Recognition of a Bacillaceae acyl-CoA thioesterase by a minibinder

The target was an acyl-CoA thioesterase from Bacillaceae, a member of an enzyme family that hydrolyses thioesters of coenzyme A. Its site comprised a β-strand, a neighbouring helix and the surrounding loops.

Target sequence: MAVSDYIEDLEKWQSEFRHSYPVTVRFSETDAFGHLNNTVSFVYFEQGRINFFKEIGFGEEWFASGGEGIPVTADLHCDYRRQVFFDEQLDVQVKVAEIGNSSMDLHYLITNASGKVCMTGRGRMVQVSRKTGKPIKWSETALEKLNVSRSQ

Starting binder, 63 residues: MIDDFLYLATVEVEEGGRIRRFEFVGLKDESVRAALAAAREEYPDLDEIPGITIRIRLRLLRR

A model of the two together, with the target as the first chain:
Amino acid sequence: MAVSDYIEDLEKWQSEFRHSYPVTVRFSETDAFGHLNNTVSFVYFEQGRINFFKEIGFGEEWFASGGEGIPVTADLHCDYRRQVFFDEQLDVQVKVAEIGNSSMDLHYLITNASGKVCMTGRGRMVQVSRKTGKPIKWSETALEKLNVSRSQ
Amino acid sequence: MIDDFLYLATVEVEEGGRIRRFEFVGLKDESVRAALAAAREEYPDLDEIPGITIRIRLRLLRR
Repeated sequence: MAVSDYIEDLEKWQSEFRHSYPVTVRFSETDAFGHLNNTVSFVYFEQGRINFFKEIGFGEEWFASGGEGIPVTADLHCDYRRQVFFDEQLDVQVKVAEIGNSSMDLHYLITNASGKVCMTGRGRMVQVSRKTGKPIKWSETALEKLNVSRSQ
Repeated sequence: MIDDFLYLATVEVEEGGRIRRFEFVGLKDESVRAALAAAREEYPDLDEIPGITIRIRLRLLRR
């Protein structure tokens, strides 16, 4: 099976995911023939990312009044591998692949109800200051949550 | 504030070993929609994937 530049072995890579979030494809997300619009993949990645952060207790300060940091997408990829249709049940899976000082690389996997790979992706996000736009280091607590998510 | 960042959106369509790229600069969601619109002009059924590999990429432009 062809894999991308961030996936060496698809089966091994797929087995590393520990966090899954169900999504049902909505009518408004499809074209006239019922196929998922390509733009929706990034919405699903975002939904998965936010649910993942909630599950591990990460990023709460971004939404607090007066919080200094905000998350910024530095890059994001989606590779389409299999058509997805209206009303399909999908699992959006997210894992932390790498952790930098003020950034992290997340990997994404979307499978259908039969467990077939539909989409894969990766993205780098950076925490930056609302005021200056410069990177802000992860706190020790934030790093612990990210590291624990990788071992569980 | 996040809406003020500019991104380069790239849609790559690979068919039969040939790669076509469609790129737009703009706000995060706008740049992706524009790049996909350009890709759909050449590939009207882009959302259907028999024999086509699609990559959609966003990259933050430094401010």

All structures and changes in binding were computed, not determined by experiment. Each variant was made from the best design so far, called the reference, and compared with it. Substitutions always refer to the binder.

In the starting model, the binder's third strand paired with the target strand through backbone hydrogen bonds from Ile54, Ile56, Leu58 and Leu60. Its first helix lay against the target helix, and the loop preceding its third strand reached target His35 and Gln83.

Pro50→Lys + Ile56→His was predicted to be neutral. Binder Ile56 had rested against target Asn38, Phe42 and Tyr80 and paired with Cys78. The binder now adopted a different pose, with its His56 backbone bonded to target Ala74 and its loop residue Lys50 to target Tyr80. The rearrangement offered no advantage and was not kept.

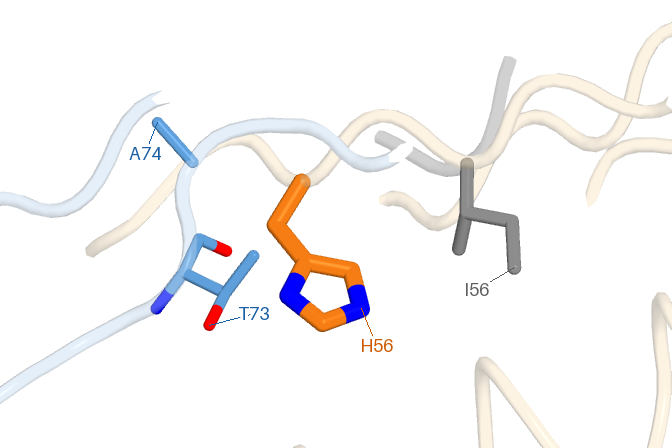
Ile56→His near target Thr73 and Ala74, with the old binder laid onto the new pose (old side chain gray, new orange, target residues blue). These views use one predicted model apiece and draw its polar contacts as dashes; a bond that most other predictions lack is treated as absent in the text.

Glu48→Ala was also predicted to be neutral and was set aside. Shortening this loop residue removed most of its contact with target His35, and binder Lys28 lost its hydrogen bond to target Thr73. Neither interaction appeared essential.

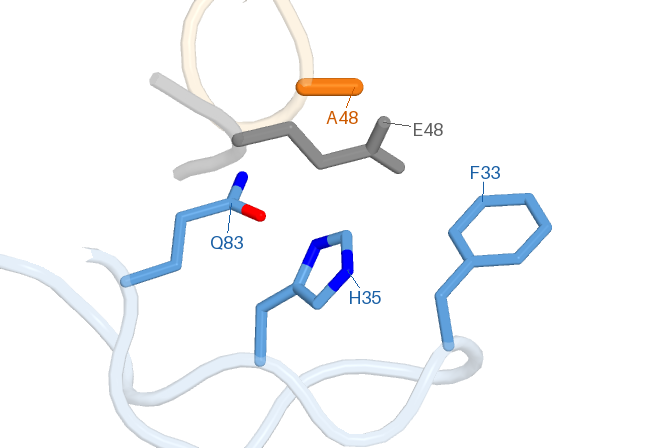
Glu48→Ala with target Phe33, His35 and Gln83.

Glu48→Asp + Arg55→Pro was predicted to be strongly deleterious. Binder Arg55, in the pairing strand, had formed salt bridges with target Asp5 and Asp79, and the variant could not be placed reliably. Proline lacks an amide hydrogen and restricts the backbone, so strand distortion was a plausible cause, although it was not tested alone.

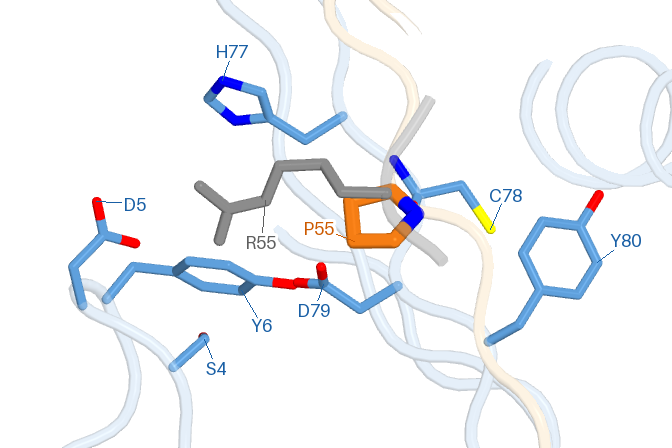
Arg55→Pro laid onto the earlier pose, near target Asp5, His77 and Asp79.

For Glu48→Phe, the predicted effect was neutral, and the reference stood. The ring did not take over the glutamate's packing against target His35 and only grazed Gln83, suggesting that the added bulk found little use.

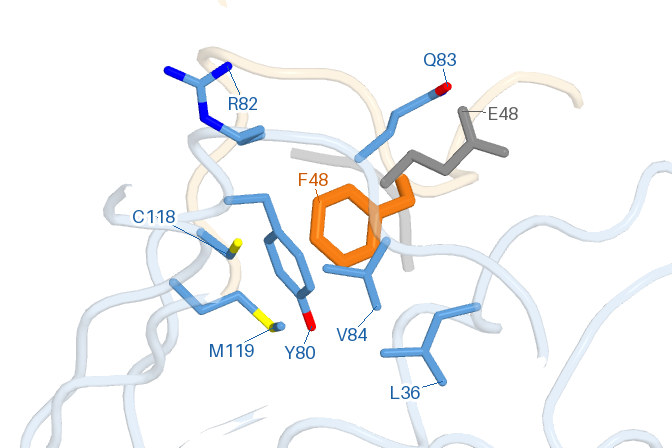
Glu48→Phe near target Tyr80, Arg82 and Gln83, with the old binder laid onto the new pose.

Lys28→Met + Ile56→Gln was predicted to be neutral and was not retained. In the binder helix, methionine replaced a hydrogen bond to target Thr73 with packing and removed a positive charge near target Arg49. Binder Gln56 stayed against target Phe42 and Tyr80 while hydrogen bonding to Ser41 and Tyr80. Those bonds may only have repaid the cost of desolvating the amide.

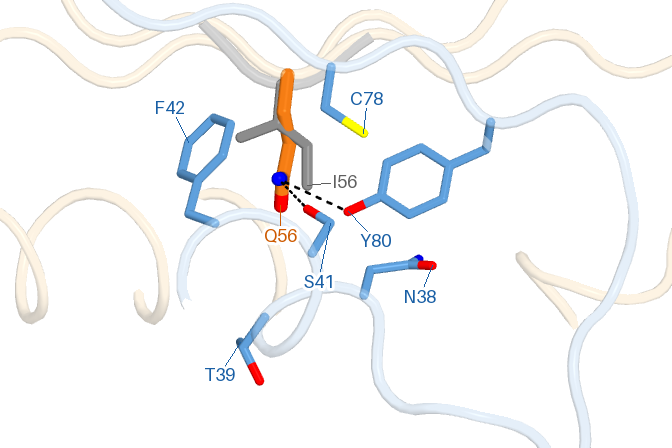
Ile56→Gln with target Ser41, Phe42 and Tyr80.

Val32→Leu + Arg57→Leu + Arg59→Phe was predicted to be deleterious. Binder Val32 had met target Phe42 from the helix, while in the strand Arg57 had leaned on target His77 and Arg59 had skimmed target Ala74 and Asp75. No dependable pose emerged, so the contacts could not identify the cause.

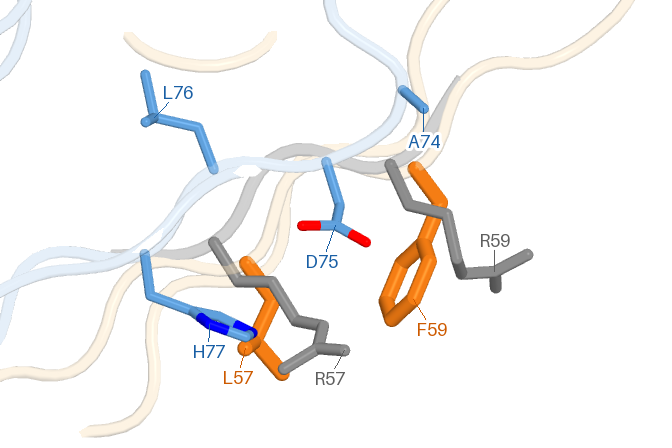
Arg57→Leu + Arg59→Phe laid onto the earlier pose, beside target Ala74 through His77.

Ile54→Leu was predicted to be beneficial and gave a new reference. Both isomers paired with the backbone of target Tyr80 and packed against that residue, so the contacts did not explain the gain. Moving the branch one carbon farther from the backbone may have improved the fit.

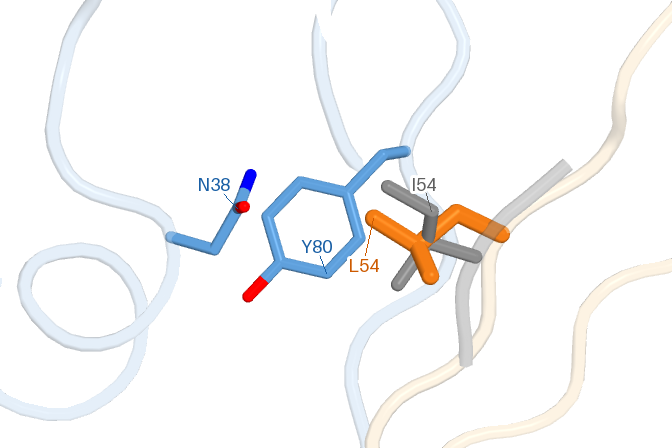
Ile54→Leu with target Asn38 and Tyr80.

Ile2→Leu + Lys28→Met + Arg57→Ser was predicted to be beneficial, and all three were carried forward. Binder Met28 packed against target Thr73, whereas the lysine had no persistent contact in this reference. Binder Ser57 gave up most of the arginine's contact with target His77, and position 2, near the amino terminus, had no steady partner before or after. The new packing could have helped, but no single substitution could be credited.

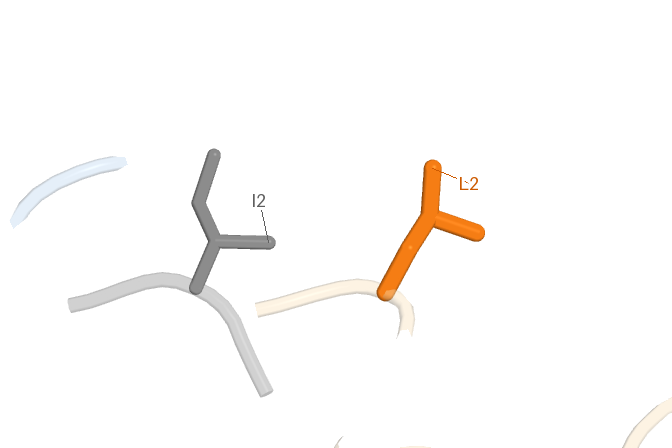
Ile2→Leu, with the old binder laid onto the new pose and no target residue close enough to draw.

The prediction for Met1→Lys + Tyr7→Ile + Ile56→Thr was strongly deleterious, and the pose became uncertain. Binder Met1 had only brushed target Arg130. Isoleucine, however, could not reproduce the hydrogen bond from Tyr7, in the binder's first strand, to the backbone of target Thr73, and threonine offered less nonpolar surface to target Phe42 and Tyr80. Either loss may have contributed.

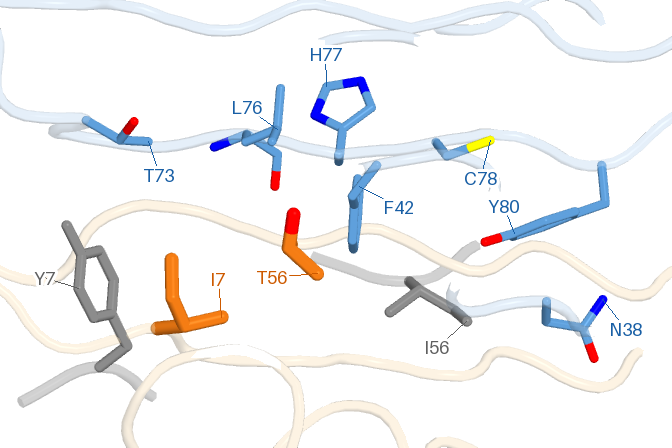
Tyr7→Ile + Ile56→Thr laid onto the earlier pose, with target Phe42, Thr73 and Tyr80.

Glu48→Tyr + Arg55→Pro was predicted to be strongly deleterious. The original residues had engaged target His35 and the Asp5 and Asp79 pair, respectively, but no convincing complex was obtained for the variant. A second such result with a different residue at binder position 48 strengthened the suspicion that proline disrupted the strand.

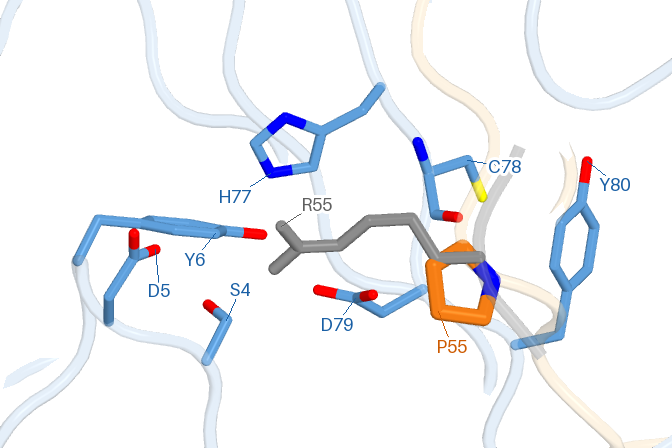
Arg55→Pro laid onto the earlier pose, with target Asp5, Cys78 and Asp79.

Leu54→Ile + Leu60→Arg was predicted to be deleterious. Both strand positions kept their backbone bonds, and binder Arg60 touched target Val72 as well as Ala74, so no lost contact accounted for the decline. Reversing the favorable change at position 54 probably contributed, while the arginine's own effect remained unknown.

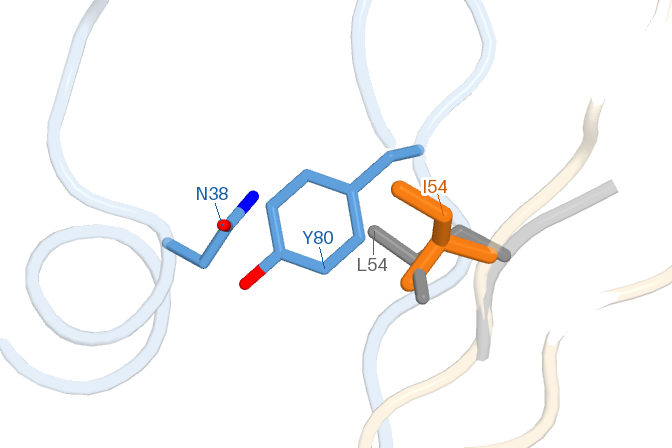
Leu54→Ile with target Asn38 and Tyr80.

Asp47→Gln + Glu48→Ala was predicted to be beneficial and became the reference. Binder Asp47 had hydrogen bonded to target Asn38 but lay near the like charge of target Asp31. The glutamine instead packed against target His35 and Gln83, hydrogen bonding to the latter. Binder Ala48 settled against target Tyr80, Arg81 and Arg82, and binder Asp45 gained contacts with target Phe33 and His35. Since the alanine alone had been neutral earlier, the gain probably depended on glutamine or on the pair, perhaps by letting a less acidic loop seat more closely.

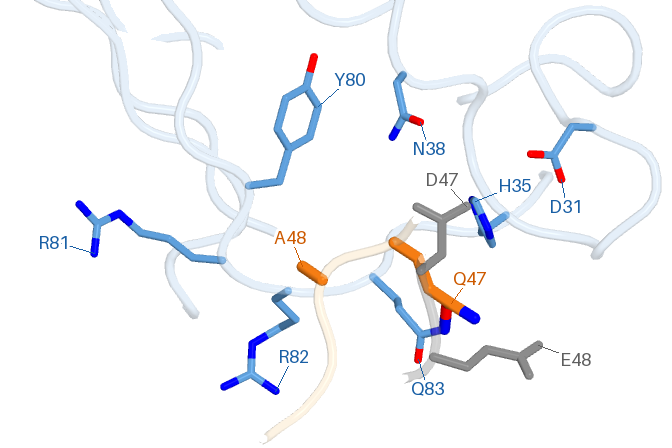
Asp47→Gln + Glu48→Ala with target Asp31, His35, Tyr80 and Gln83.

A neutral effect was predicted for Phe24→His + Ser57→Thr, and neither was kept. Position 24, in the binder's second strand, made no lasting target contact with either residue. Threonine lay against target His77 much as serine did in this reference, consistent with a conservative exchange.

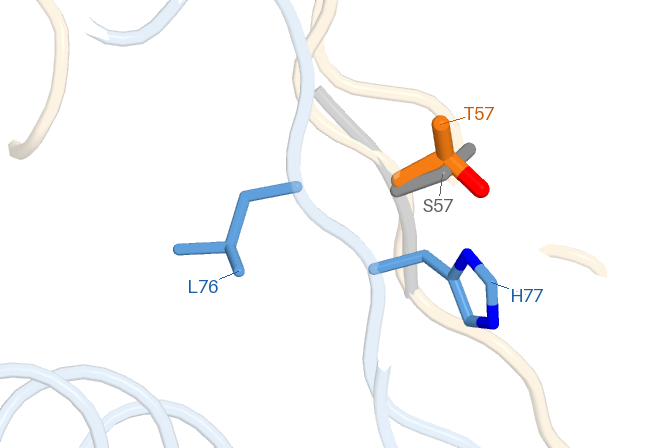
Ser57→Thr with target Leu76 and His77.

Tyr7→His + Pro44→Val + Leu54→Tyr was predicted to be strongly deleterious. Locally little seemed amiss: binder His7 kept the hydrogen bond to target Thr73, though not the packing, Val44 met target Phe33, and Tyr54 reached target Asn38 as well as Tyr80. In the binder loop, however, Gln47 traded its side-chain hold on target Gln83 for a backbone bond, and Ala48 left target Tyr80. The larger tyrosine may have displaced the loop, or removing proline may have reshaped it.

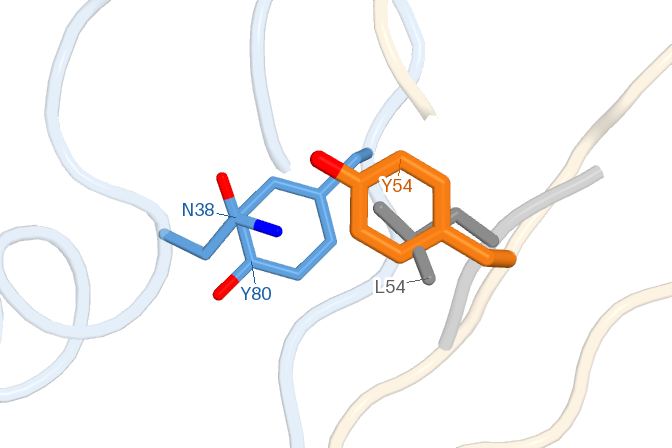
Leu54→Tyr with target Asn38 and Tyr80.

Val32→Leu + Leu36→Val was predicted to be beneficial, and both were adopted. At these positions, a turn apart on the binder helix, Leu32 maintained contact with target Phe42, while residue 36 shifted from target Asn38 to Thr39. Binder Arg40 gained a salt bridge with target Asp31, and binder Leu46 and Leu58 gained packing against target Asn38 and Phe42, respectively. Redistributing bulk apparently improved the fit between the helices. Leu32 had also appeared in a deleterious combination, so its value may have depended on its companions.

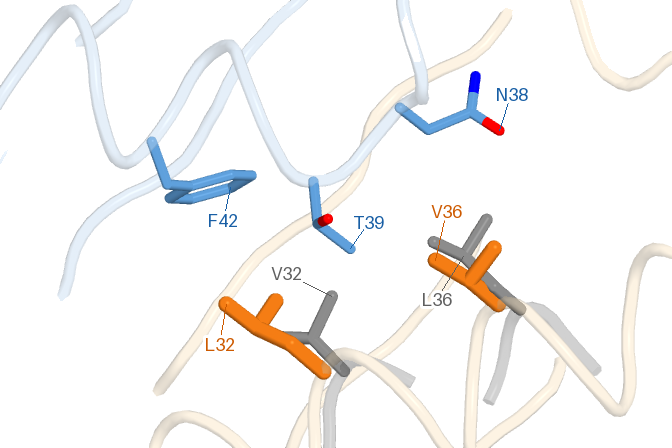
Val32→Leu + Leu36→Val with target Asn38, Thr39 and Phe42.

Asp45→Gly + Ile56→Gln was predicted to be deleterious. Glycine gave up the aspartate's packing against target Phe33 and its hydrogen bond to target His35. Binder Gln56 added hydrogen bonds to target Asn38, Ser41 and Tyr80, but binder Arg40, Gln47 and Arg55 lost polar interactions. Because Gln56 had been tolerated in another combination, a loosened loop seemed the likelier explanation, though it was not isolated.

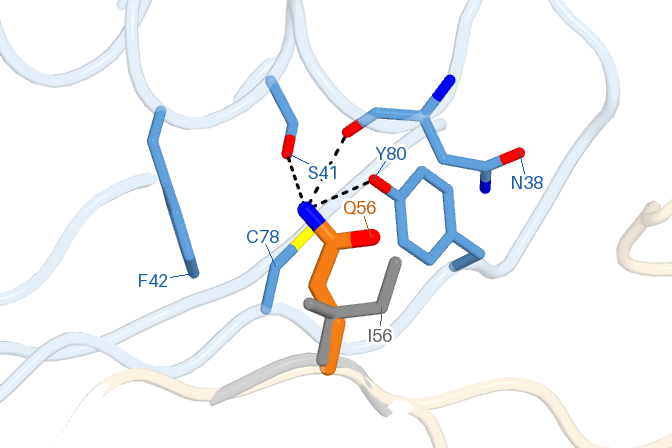
Ile56→Gln with target Asn38, Ser41, Phe42 and Tyr80.

For Arg33→Glu + Ile56→Ala, the prediction was strongly deleterious. The pose changed, and binder Ala56 paired with target Leu76 instead of Cys78, keeping contact with Phe42 but losing Asn38 and Tyr80. Binder helix residue 33, formerly peripheral, formed a salt bridge with target Arg49 but also approached the like charge of target Glu46. Alanine may have been too small to hold the strand in register, or glutamate may have drawn the binder out of position.

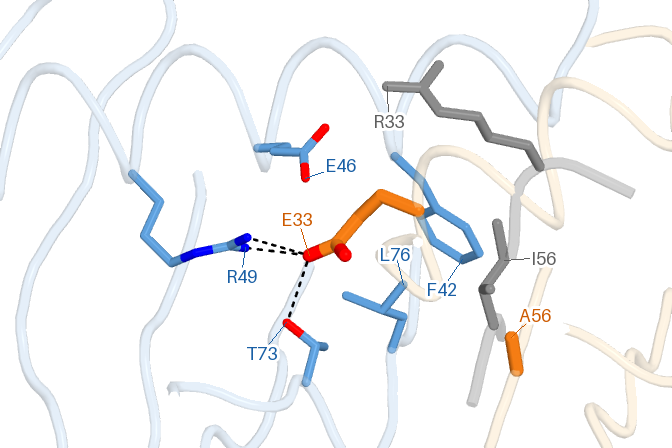
Arg33→Glu + Ile56→Ala near target Phe42, Glu46, Arg49 and Leu76, with the old binder laid onto the new pose.

Leu32→Met + Ala48→Ser + Arg55→Ala was predicted to be neutral, leaving the reference unchanged. Methionine covered target Thr39 and Phe42, and serine added a hydrogen bond to the backbone of target Tyr80. Alanine removed the salt bridges to target Asp5 and Asp79. Although the other changes might have compensated, this suggested that the Pro55 variants had suffered more from backbone distortion than from lost charge.

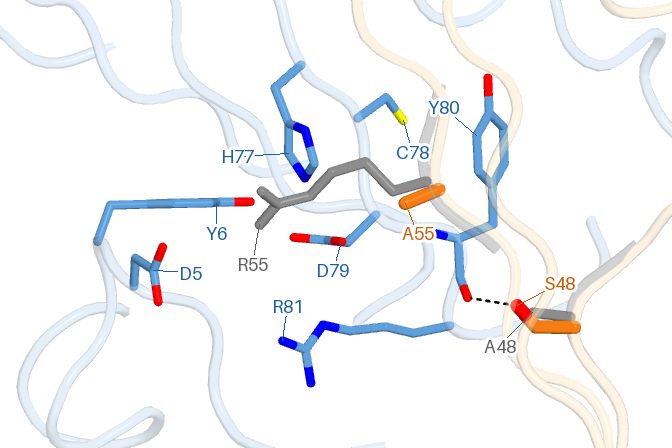
Ala48→Ser + Arg55→Ala with target Asp5, Asp79 and Tyr80.

The best design overall carried Ile2→Leu + Lys28→Met + Val32→Leu + Leu36→Val + Asp47→Gln + Glu48→Ala + Ile54→Leu + Arg57→Ser. Together these were predicted to be strongly beneficial relative to the start, and the interface was modelled with confidence.

Final binder: MLDDFLYLATVEVEEGGRIRRFEFVGLMDESLRAAVAAAREEYPDLQAIPGITLRISLRLLRR

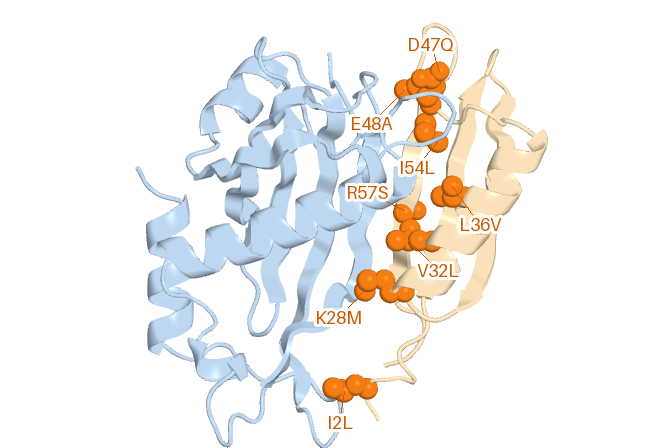
The whole final complex, with the target pale blue, the binder pale orange and side chains that differ from the start as orange spheres.

The predictions favored a binder whose strand positions 54, 56, 58 and 60 paired with target Tyr80, Cys78, Leu76 and Ala74. Aliphatic side chains suited this row, with leucine preferred to isoleucine at 54 and isoleucine at 56 spanning target Phe42 and Tyr80. Beside it, binder Tyr7 and Met28 engaged target Thr73, and a larger nonpolar residue at 32 with a smaller one at 36 matched the target helix. Binder Arg40 complemented target Asp31, while the favored loop kept Asp45 and combined an uncharged hydrogen-bonding residue at 47 with a small one at 48.

The predictions disfavored variants containing proline at binder position 55, alanine or threonine at 56, tyrosine at 54 or glycine at 45, although each was seen only alongside other substitutions. New hydrogen bonds or salt bridges did not by themselves ensure better predicted binding, and the favored designs preserved the strand pairing while refining the fit around it.